# A nanobody against a bacterial short-chain dehydrogenase/reductase

The surface this nanobody covers on its target, a bacterial short-chain dehydrogenase/reductase (SDR), comprises several strands, flanking helical stretches and nearby loops. A structure prediction model produced every structure and binding outcome described here; none was measured.

Target sequence: MKTVLITGTTSGIGKAFAEKFAYEGYNLILAARNEQKLKQQQAALQETYHVAVKYIAQDLTQENAAGLIMADIDKWKATIDVLVNNAGFNECGFFTDTSLDRELEMINMHIRFVTELTKRILVHMKENGYGRILNVGSTGSFIPSPTDAVYSATKAYIMSFSNALRGELSKTGIKITTLCPGATKTEFAAKANIQNTLLFKIAVMNPEKVVGIAYRKMMKGRRLVIPGIYNKLLVVFSKVMPISLTNRITVFMMR

Starting nanobody: EVQLVESGGGLVKPGGSLRLSCAASGFTFSPLMMAWFRQAPGKEREFVSAILDDGSIVYARSVKGRFTISRDNAKNSLYLQMNSLRAEDTAVYYCAASEKFRSLKNSQAYDYWGQGTLVTVSS

The two are predicted to dock like this:
């Protein structure tokens, strides 16, 4: 009788995670902004998989979002066995052309919210002696990304944060996995207006395949999941190349 | 002390209807989850339907479209309207409740149980 908390579940990889965990028999707590989509998602998942589903409609860029989520979890007396930190968005473009407000919201969601929620959930997981946490990073966690400066920086934060916590938790029943997908065919790519870039055209993966790989690896307690051989190679080459060459390649591929 | 008391069972012909009630008492707040289970002679207890405190509902496939679960949170009462009854619906029906968010279909997820009410569907 296991429960998963998943953020950003109404589209893309987050939606695929909700489907996968429901298929695996988990009860679900879904957190996202759009209440109408969450209500529809709850009904569909309960109908299809016969698991209990609760949702929390909350703007995850807001300061009190993690506290409000924990208040509902405590009200329901839920034990969170798995946390999937997936909520996110990107504002693609040269930094001088993109919206500052959107970039600050990205920081609030990817860094502040994830940090606070993870801290609060870890208290309960340590009391229970078991946990699995999956943090959605990006290949941008490793690769300098012209046109994605703030986004890639927030995903680098997630990688460093997850690695440090994994070291602290090494003798516990709690495992932290970082998922670093490349481009995936999702609404996220359409909303970020990156569908036409060369990088997207050569690195696309199906969200269901990404999630299937991620689920298996996180349940085994793996530290890092980079789905797809191309993405693995890209990350390896980024570690040995000069930053200036990597930047030139990235801008060429974002054409 | 928490108590669940079922009522409304009886004998009914195939195709008929019956309404079960469960009165819950002793809870400080309405239970988070309430459910109906049933147990036919010689068989294991099986899930029939569950309803959460927010009104969301799950049915077993064998009863979907024929049974309707509802609850009255103010009275802590649970109901099961059973239509188009079949011989295979013959069982003792149990009311169950949990104050915790757990698996809906697993009987071990429910801490409180009634004594059951017999439903017999026979010609």
């Amino acid at each position: 009788m296991k429960t998963v908390l998943i953020t950003g579940t109404t589209s893309g990889i987050g939606k695929a995670f909700a489907e996968k965990f429901a298929y695996e028999g988990y009860n679900l707590i879904l957190a996202a902004r759009n209440e109408q989509k969450l209500k529809q998602q709850q009904a569909a998942l309960q109908e299809t998989y016969h698991v209990a589903v609760k949702y929390i409609a909350q703007d995850l860029t807001q300061e009190n979002a993690a506290g409000l989520i924990m208040a509902d979890i405590d009200k329901w007396k839920a034990t969170i066995d798995v946390l999937v930190n997936n909520a996110g968005f990107n504002e693609c473009g040269f930094f001088t052309d993109t919206s500052l407000d959107r970039e600050l919201e990205m920081i609030n969601m990817h860094i502040r919210f994830v940090t606070e929620l993870t801290k609060r959930i870890l208290v309960h997981m340590k009391e229970n002696g078991y946990g699995r946490i999956l943090n959605v990073g990006s290949t941008g966690s490793f690769i300098p990304s012209p046109t994605d400066a703030v986004y890639s920086a927030t995903k680098a934060y997630i990688m460093s944060f997850s690695n440090a916590l994994r070291g602290e938790l090494s003798k516990t029943g709690i495992k932290i996995t970082t998922l670093c997908p490349g481009a995936t065919k999702t609404e996220f790519a359409a909303k970020a207006n990156i569908q036409n870039t060369l990088l997207f055209k050569i690195a696309v993966m199906n969200p269901e395949k990404v999630v299937g790989i991620a689920y298996r690896k996180m349940m085994k307690g793996r530290r890092l999941v980079i789905p797809g051989i191309y993405n693995k190679l890209l990350v390896v080459f980024s570690k040995v190349m000069p930053i200036s060459l990597t930047n030139r390649i990235t801008v060429f591929m974002m054409r | 002390e928490v108590q669940l008391v079922e009522s409304g069972g009886g004998l009914v012909k195939p195709g008929g209807s019956l309404r079960l009630s469960c009165a819950a008492s002793g809870f400080t707040f309405s239970p988070l989850m309430m459910a109906w289970f049933r147990q036919a002679p010689g068989k294991e207890r099986e899930f029939v339907s569950a309803i959460l405190d927010d009104g969301s509902i799950v049915y077993a496939r064998s009863v979907k479209g024929r049974f309707t679960i509802s609850r009255d949170n103010a009275k802590n009462s649970l109901y099961l309207q059973m239509n188009s009854l079949r011989a295979e619906d013959t069982a003792v029906y149990y009311c169950a409740a949990s104050e915790k968010f757990r698996s809906l279909k697993n009987s071990q997820a429910y801490d409180y149980w009634g004594q059951g009410t017999l439903v017999t569907v026979s010609s």

Numbering is sequential along each chain, with no antibody scheme. Replacements are always in the binder, and each design is built on and compared with the best so far, the incumbent.

## CDR3 at the target's N-terminus and strands

Design 1 makes the replacement S103L in CDR3, where serine rests against target M1. Predicted affinity decreases. The nanobody cannot be placed reliably, so contacts do not explain why leucine fares worse in this setting.

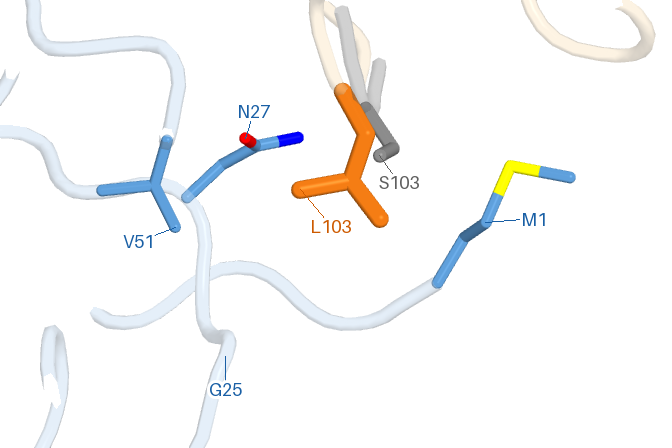
S103L near target M1 and N27, with the old side chain gray, the new one orange and target residues blue. Throughout, dashed lines are the polar contacts of just the one model drawn; only those that persist from model to model count as bonds in the text.

Design 2 combines F29S, V58I and N106R. Binder F29 in CDR1 has no lasting contact, V58 in CDR2 lies against target Q46 and H50, and N106 grazes target M1. The design scores below the incumbent. Its pose is uncertain, and the slightly enlarged side chain at 58 cannot be judged apart from the lost ring and added charge.

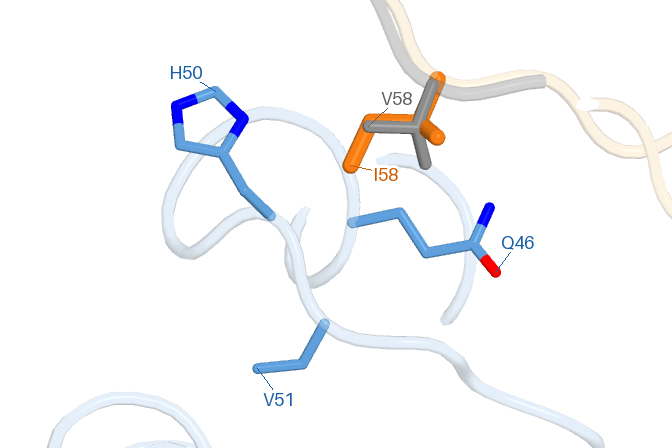
V58I beside target Q46, H50 and V51.

Design 3 introduces D54A, K100V and F101R. Binder D54 hydrogen-bonds to target Q42 and forms a salt bridge with target K54, while K100 leans on target K77. F101 nestles among target T3, N27, L28, I29, A52, V53, K54 and A78, its backbone hydrogen-bonded to that of W76. The combination is predicted to diminish binding, and no dependable pose emerges. Putting charge into a largely nonpolar pocket is a plausible cost, as is removing the aspartate's polar contacts.

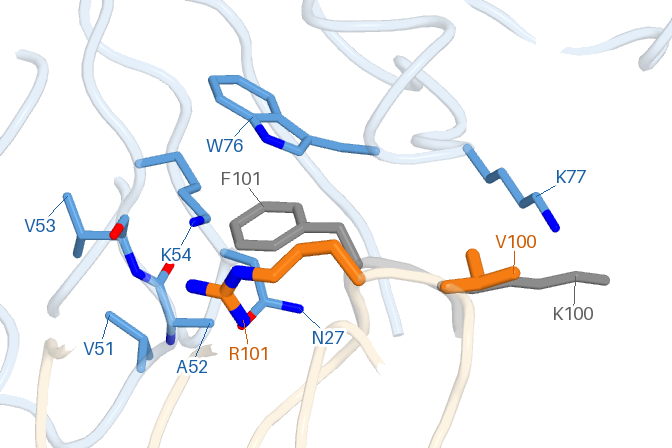
F101R and K100V, overlaid on the earlier pose, near target N27, K54, W76 and K77.

Design 4 tries R102T. The arginine touches target M1, and a backbone hydrogen bond links it to target N27. This design is predicted to bind more tightly and becomes the incumbent. Threonine keeps the hydrogen bond and gives up M1, while binder E99 gains a salt bridge to target K77. A shorter, uncharged side chain may let the loop settle more favorably against this lysine-rich surface.

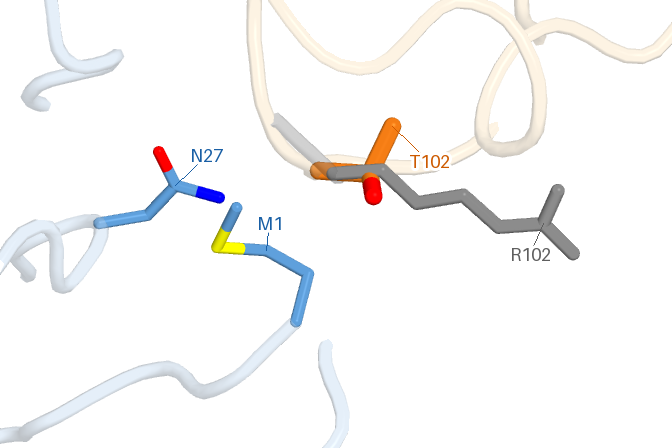
R102T beside target M1 and N27.

Design 5 applies K100G, T102N and K105L to residues that contact target K77, N27 and H50, respectively. Predicted affinity decreases sharply, leaving no trustworthy placement. Glycine may loosen the loop, or leucine may suit the histidine's surroundings poorly, but the effects cannot be separated.

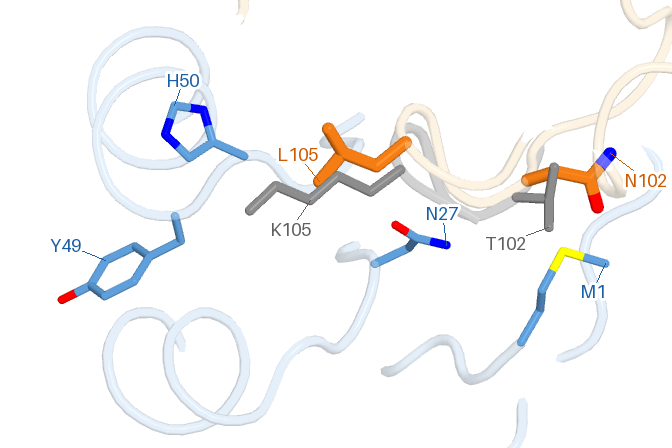
T102N and K105L with target M1, N27, Y49 and H50.

Design 6 carries F101Y, S103G, L104R and N106D. Binder F101 fills its pocket, L104 covers target V51 and A52, and S103 and, faintly, N106 touch target M1. The design scores far below the incumbent, with its position unresolved. Both tyrosine's hydroxyl and arginine's charge could be costly to bury against nonpolar groups.

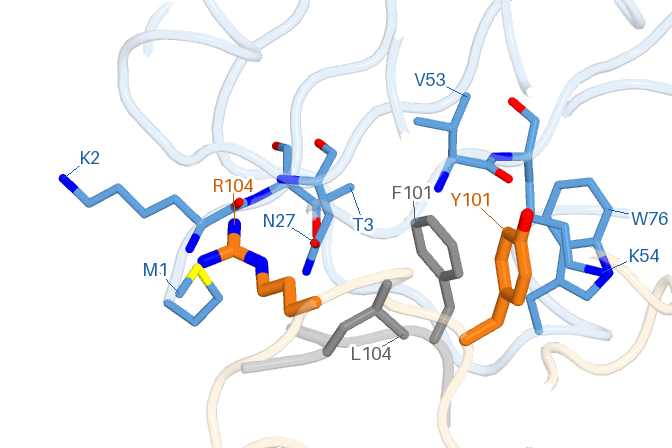
F101Y and L104R, overlaid on the earlier pose, near target T3, N27, V53 and W76.

Design 7 brings together I57T, K100A and L104V. Binder I57 has no persistent partner, K100 meets target K77, and L104 meets target V51 and A52. The set is predicted to boost binding, and all three replacements join T102 in the incumbent. T57 gains a backbone hydrogen bond to target Q46, A100 still touches target K77, and V104 retains target A52, although framework K64 loses its salt bridge to target E47. The new bond may help, as may removing a positive charge beside K77; neither is tested alone.

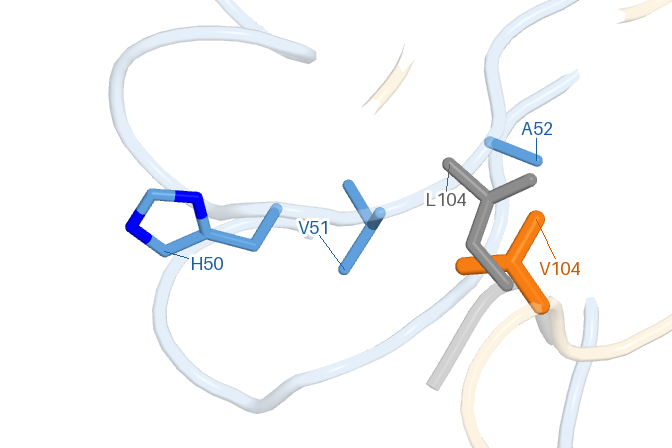
L104V beside target H50, V51 and A52.

Design 8 makes D53W, F101D, T102L and K105Q. Binder D53 pairs with the charge of target K54, F101 occupies the pocket, T102 bonds to target N27, and K105 lies against target H50. It is predicted to bind far more weakly, and no clear arrangement appears. Losing a salt bridge and swapping a pocket-filling ring for a carboxylate are both likely penalties.

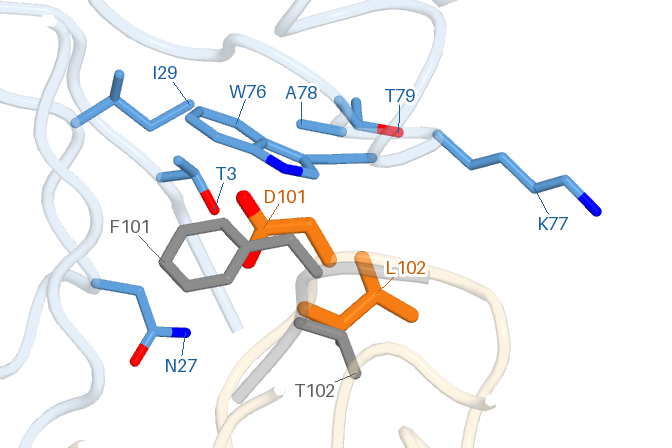
F101D and T102L, overlaid on the earlier pose, near target T3, N27, I29 and W76.

## CDR2 along the target's helix and adjoining strand

Design 9 tests S56H, V58L and K105Q. Binder S56 hydrogen-bonds to target Q42 and Q46, V58 touches target Q46 and H50, and K105 also meets H50. Predicted affinity decreases greatly. The pose is unreliable, but histidine may be too bulky for the place serine takes beside the glutamines.

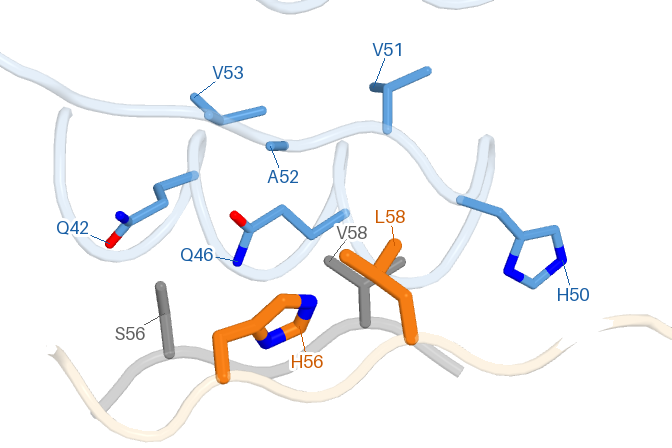
V58L and S56H with target Q42, Q46 and H50.

Design 10 combines V58Y, V104Y and N106I. Binder V58 sits against target Q46 and H50, V104 against target A52, and N106 has no regular contact. The result scores far below the incumbent and lacks a convincing docking position. Tyrosine rings may overcrowd sites that accommodate compact valines.

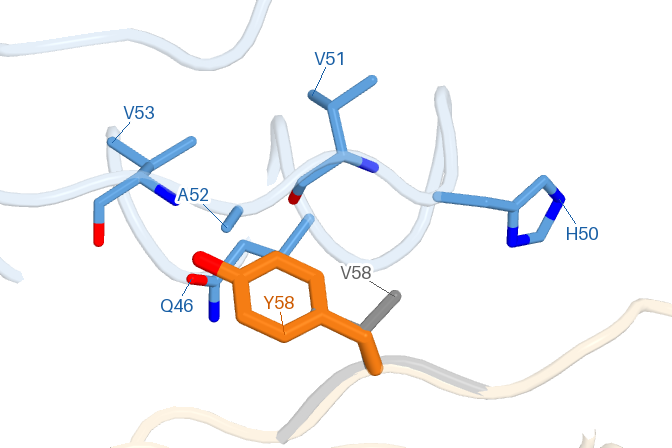
V58Y, overlaid on the earlier pose, near target Q46, H50 and A52.

Design 11 introduces L32I, D54T, S56L and S103T. Binder L32 in CDR1 touches target K54 and W76, D54 bonds to target Q42, S56 bonds to target Q42 and Q46, and S103 meets target M1. These replacements are predicted to diminish binding severely. No placement is secure, though leucine's inability to make serine's side-chain hydrogen bonds suggests one cause.

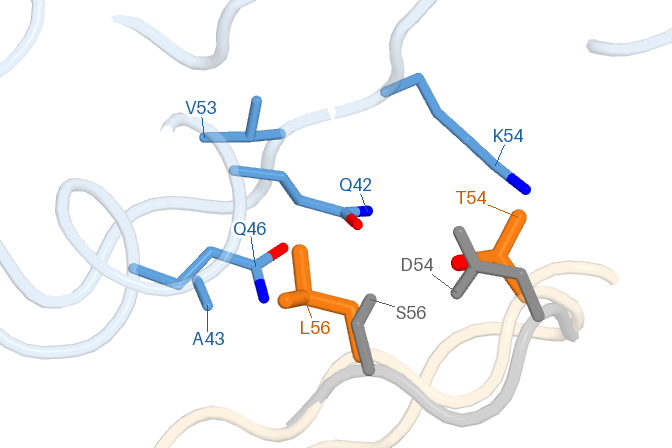
S56L and D54T, overlaid on the earlier pose, near target Q42, Q46 and K54.

Design 12 applies L52W, D53E, Y59G and S103W. Binder L52 rests on target K54, with which D53 forms a salt bridge; Y59 has a backbone hydrogen bond to target H50, and S103 touches target M1. The design is predicted to bind much more weakly, with an uncertain pose. Bulky tryptophans, a longer acid and a flexible glycine could each disturb the fit.

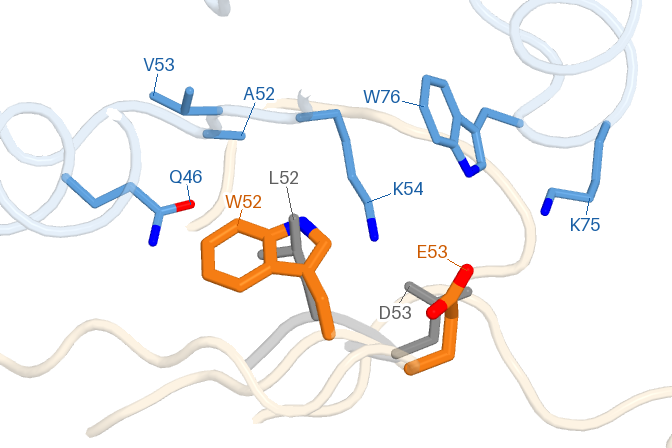
L52W and D53E with target A52, K54 and W76.

Design 13 makes only V58N, replacing the valine against target Q46 and H50. Predicted affinity decreases steeply. Asparagine keeps H50 and hydrogen-bonds to the backbone of target V51, but loses Q46; binder K64 trades packing against target E47 for a salt bridge. The new polar contacts probably fail to repay the lost packing and the cost of stripping water from an amide.

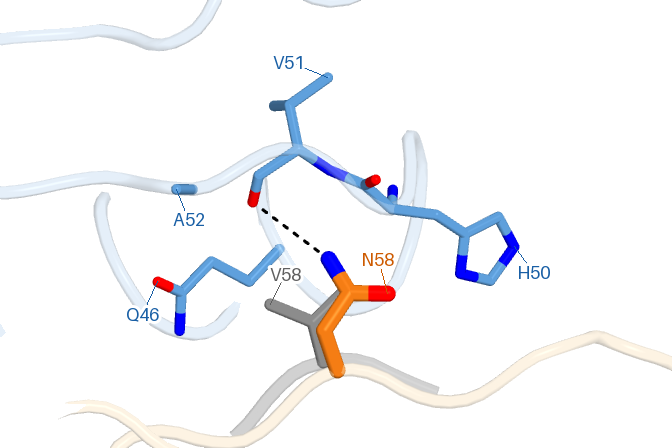
V58N among target Q46, H50, V51 and A52.

## Around the target's N-terminus and H50

Design 14 carries E99R, T102G and S103L. Binder E99 forms the salt bridge to target K77, T102 bonds to target N27, and S103 touches target M1. It scores far below the incumbent and cannot be positioned with confidence. Reversing the charge beside K77 probably brings repulsion, and glycine may slacken the loop.

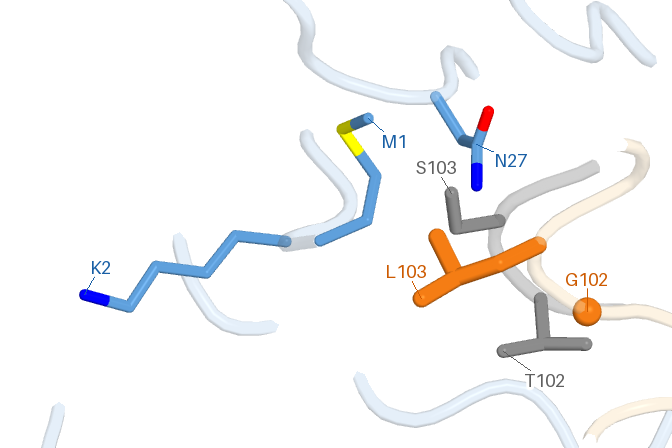
S103L and T102G near target M1, K2 and N27.

Design 15 tries S103R alone, again at the serine beside target M1. The replacement is predicted to diminish binding greatly. Arginine still touches M1, so the contacts offer no explanation, though repulsion from nearby target K2 is possible.

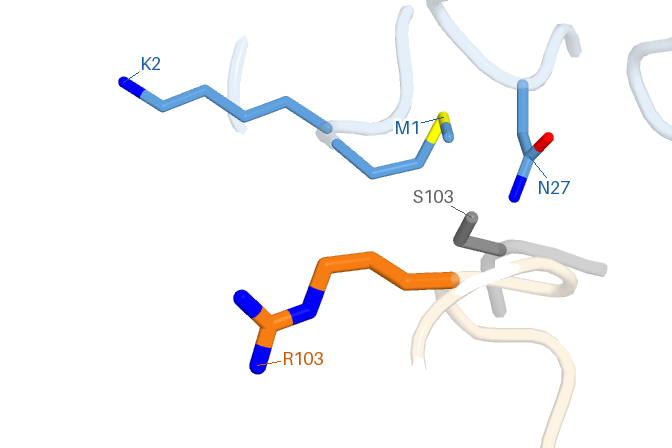
S103R near target M1, K2 and N27.

Design 16 combines L32I, V58I, S103L and K105R. Binder L32 touches target K54 and W76, V58 target Q46 and H50, S103 target M1, and K105 target H50. Predicted affinity increases, and all four replacements enter the incumbent. I32 keeps only W76, I58 adds target A52, L103 shifts to target K2, and R105 stays on H50. Broader nonpolar contact at 58 may contribute, but no replacement can claim the gain. L32I, V58I and S103L each appear in an earlier losing design, S103L by itself, so their value may depend on the surrounding sequence.

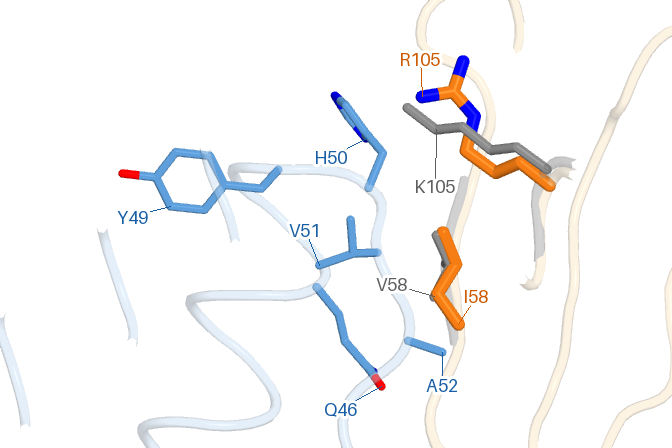
V58I and K105R with target Q46, H50 and A52.

## The interface as a whole

Design 16 is the best overall. It carries L32I, T57 from I57T, V58I, K100A, R102T, S103L, L104V and K105R, and is predicted to bind far more tightly than the start, through a confidently modelled interface.

Final sequence: EVQLVESGGGLVKPGGSLRLSCAASGFTFSPIMMAWFRQAPGKEREFVSAILDDGSTIYARSVKGRFTISRDNAKNSLYLQMNSLRAEDTAVYYCAASEAFTLVRNSQAYDYWGQGTLVTVSS

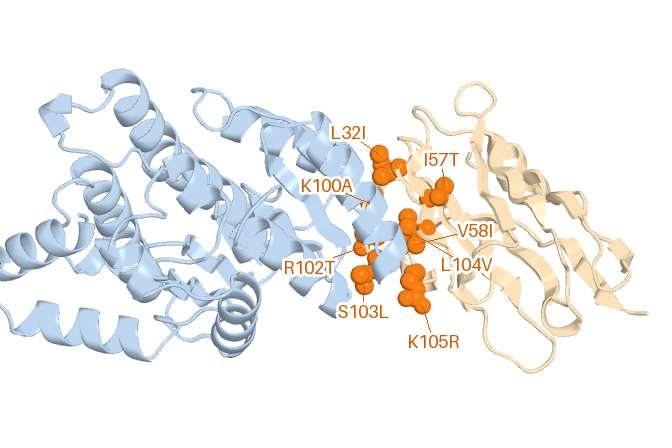
The whole final complex, with the target pale blue, the binder pale orange and side chains that differ from the start as orange spheres.

The predictions favor a CDR3 anchored by F101 in the pocket lined by the target's strands, although every alternative there comes with other replacements. Around it, they favor acidic E99 and small A100 facing target K77, threonine at 102 beside target N27, and compact V104 on target A52. Lysine or arginine at 105 is compatible with target H50, as is leucine or isoleucine at 32 with target W76.

In CDR2, the favored designs keep D53 paired with target K54, and the short polar D54 and S56 bonded to the helix's glutamines. Backbone hydrogen bonds at 57 and 59 flank position 58, which suits valine or isoleucine.

The clearest things to avoid are asparagine at 58 and arginine at 103, each strongly disfavored alone. Combined replacements also caution against polar or charged side chains at 101, added bulk at 56, aromatic rings at 58 and 104, positive charge at 99, and glycine in the contacting loops.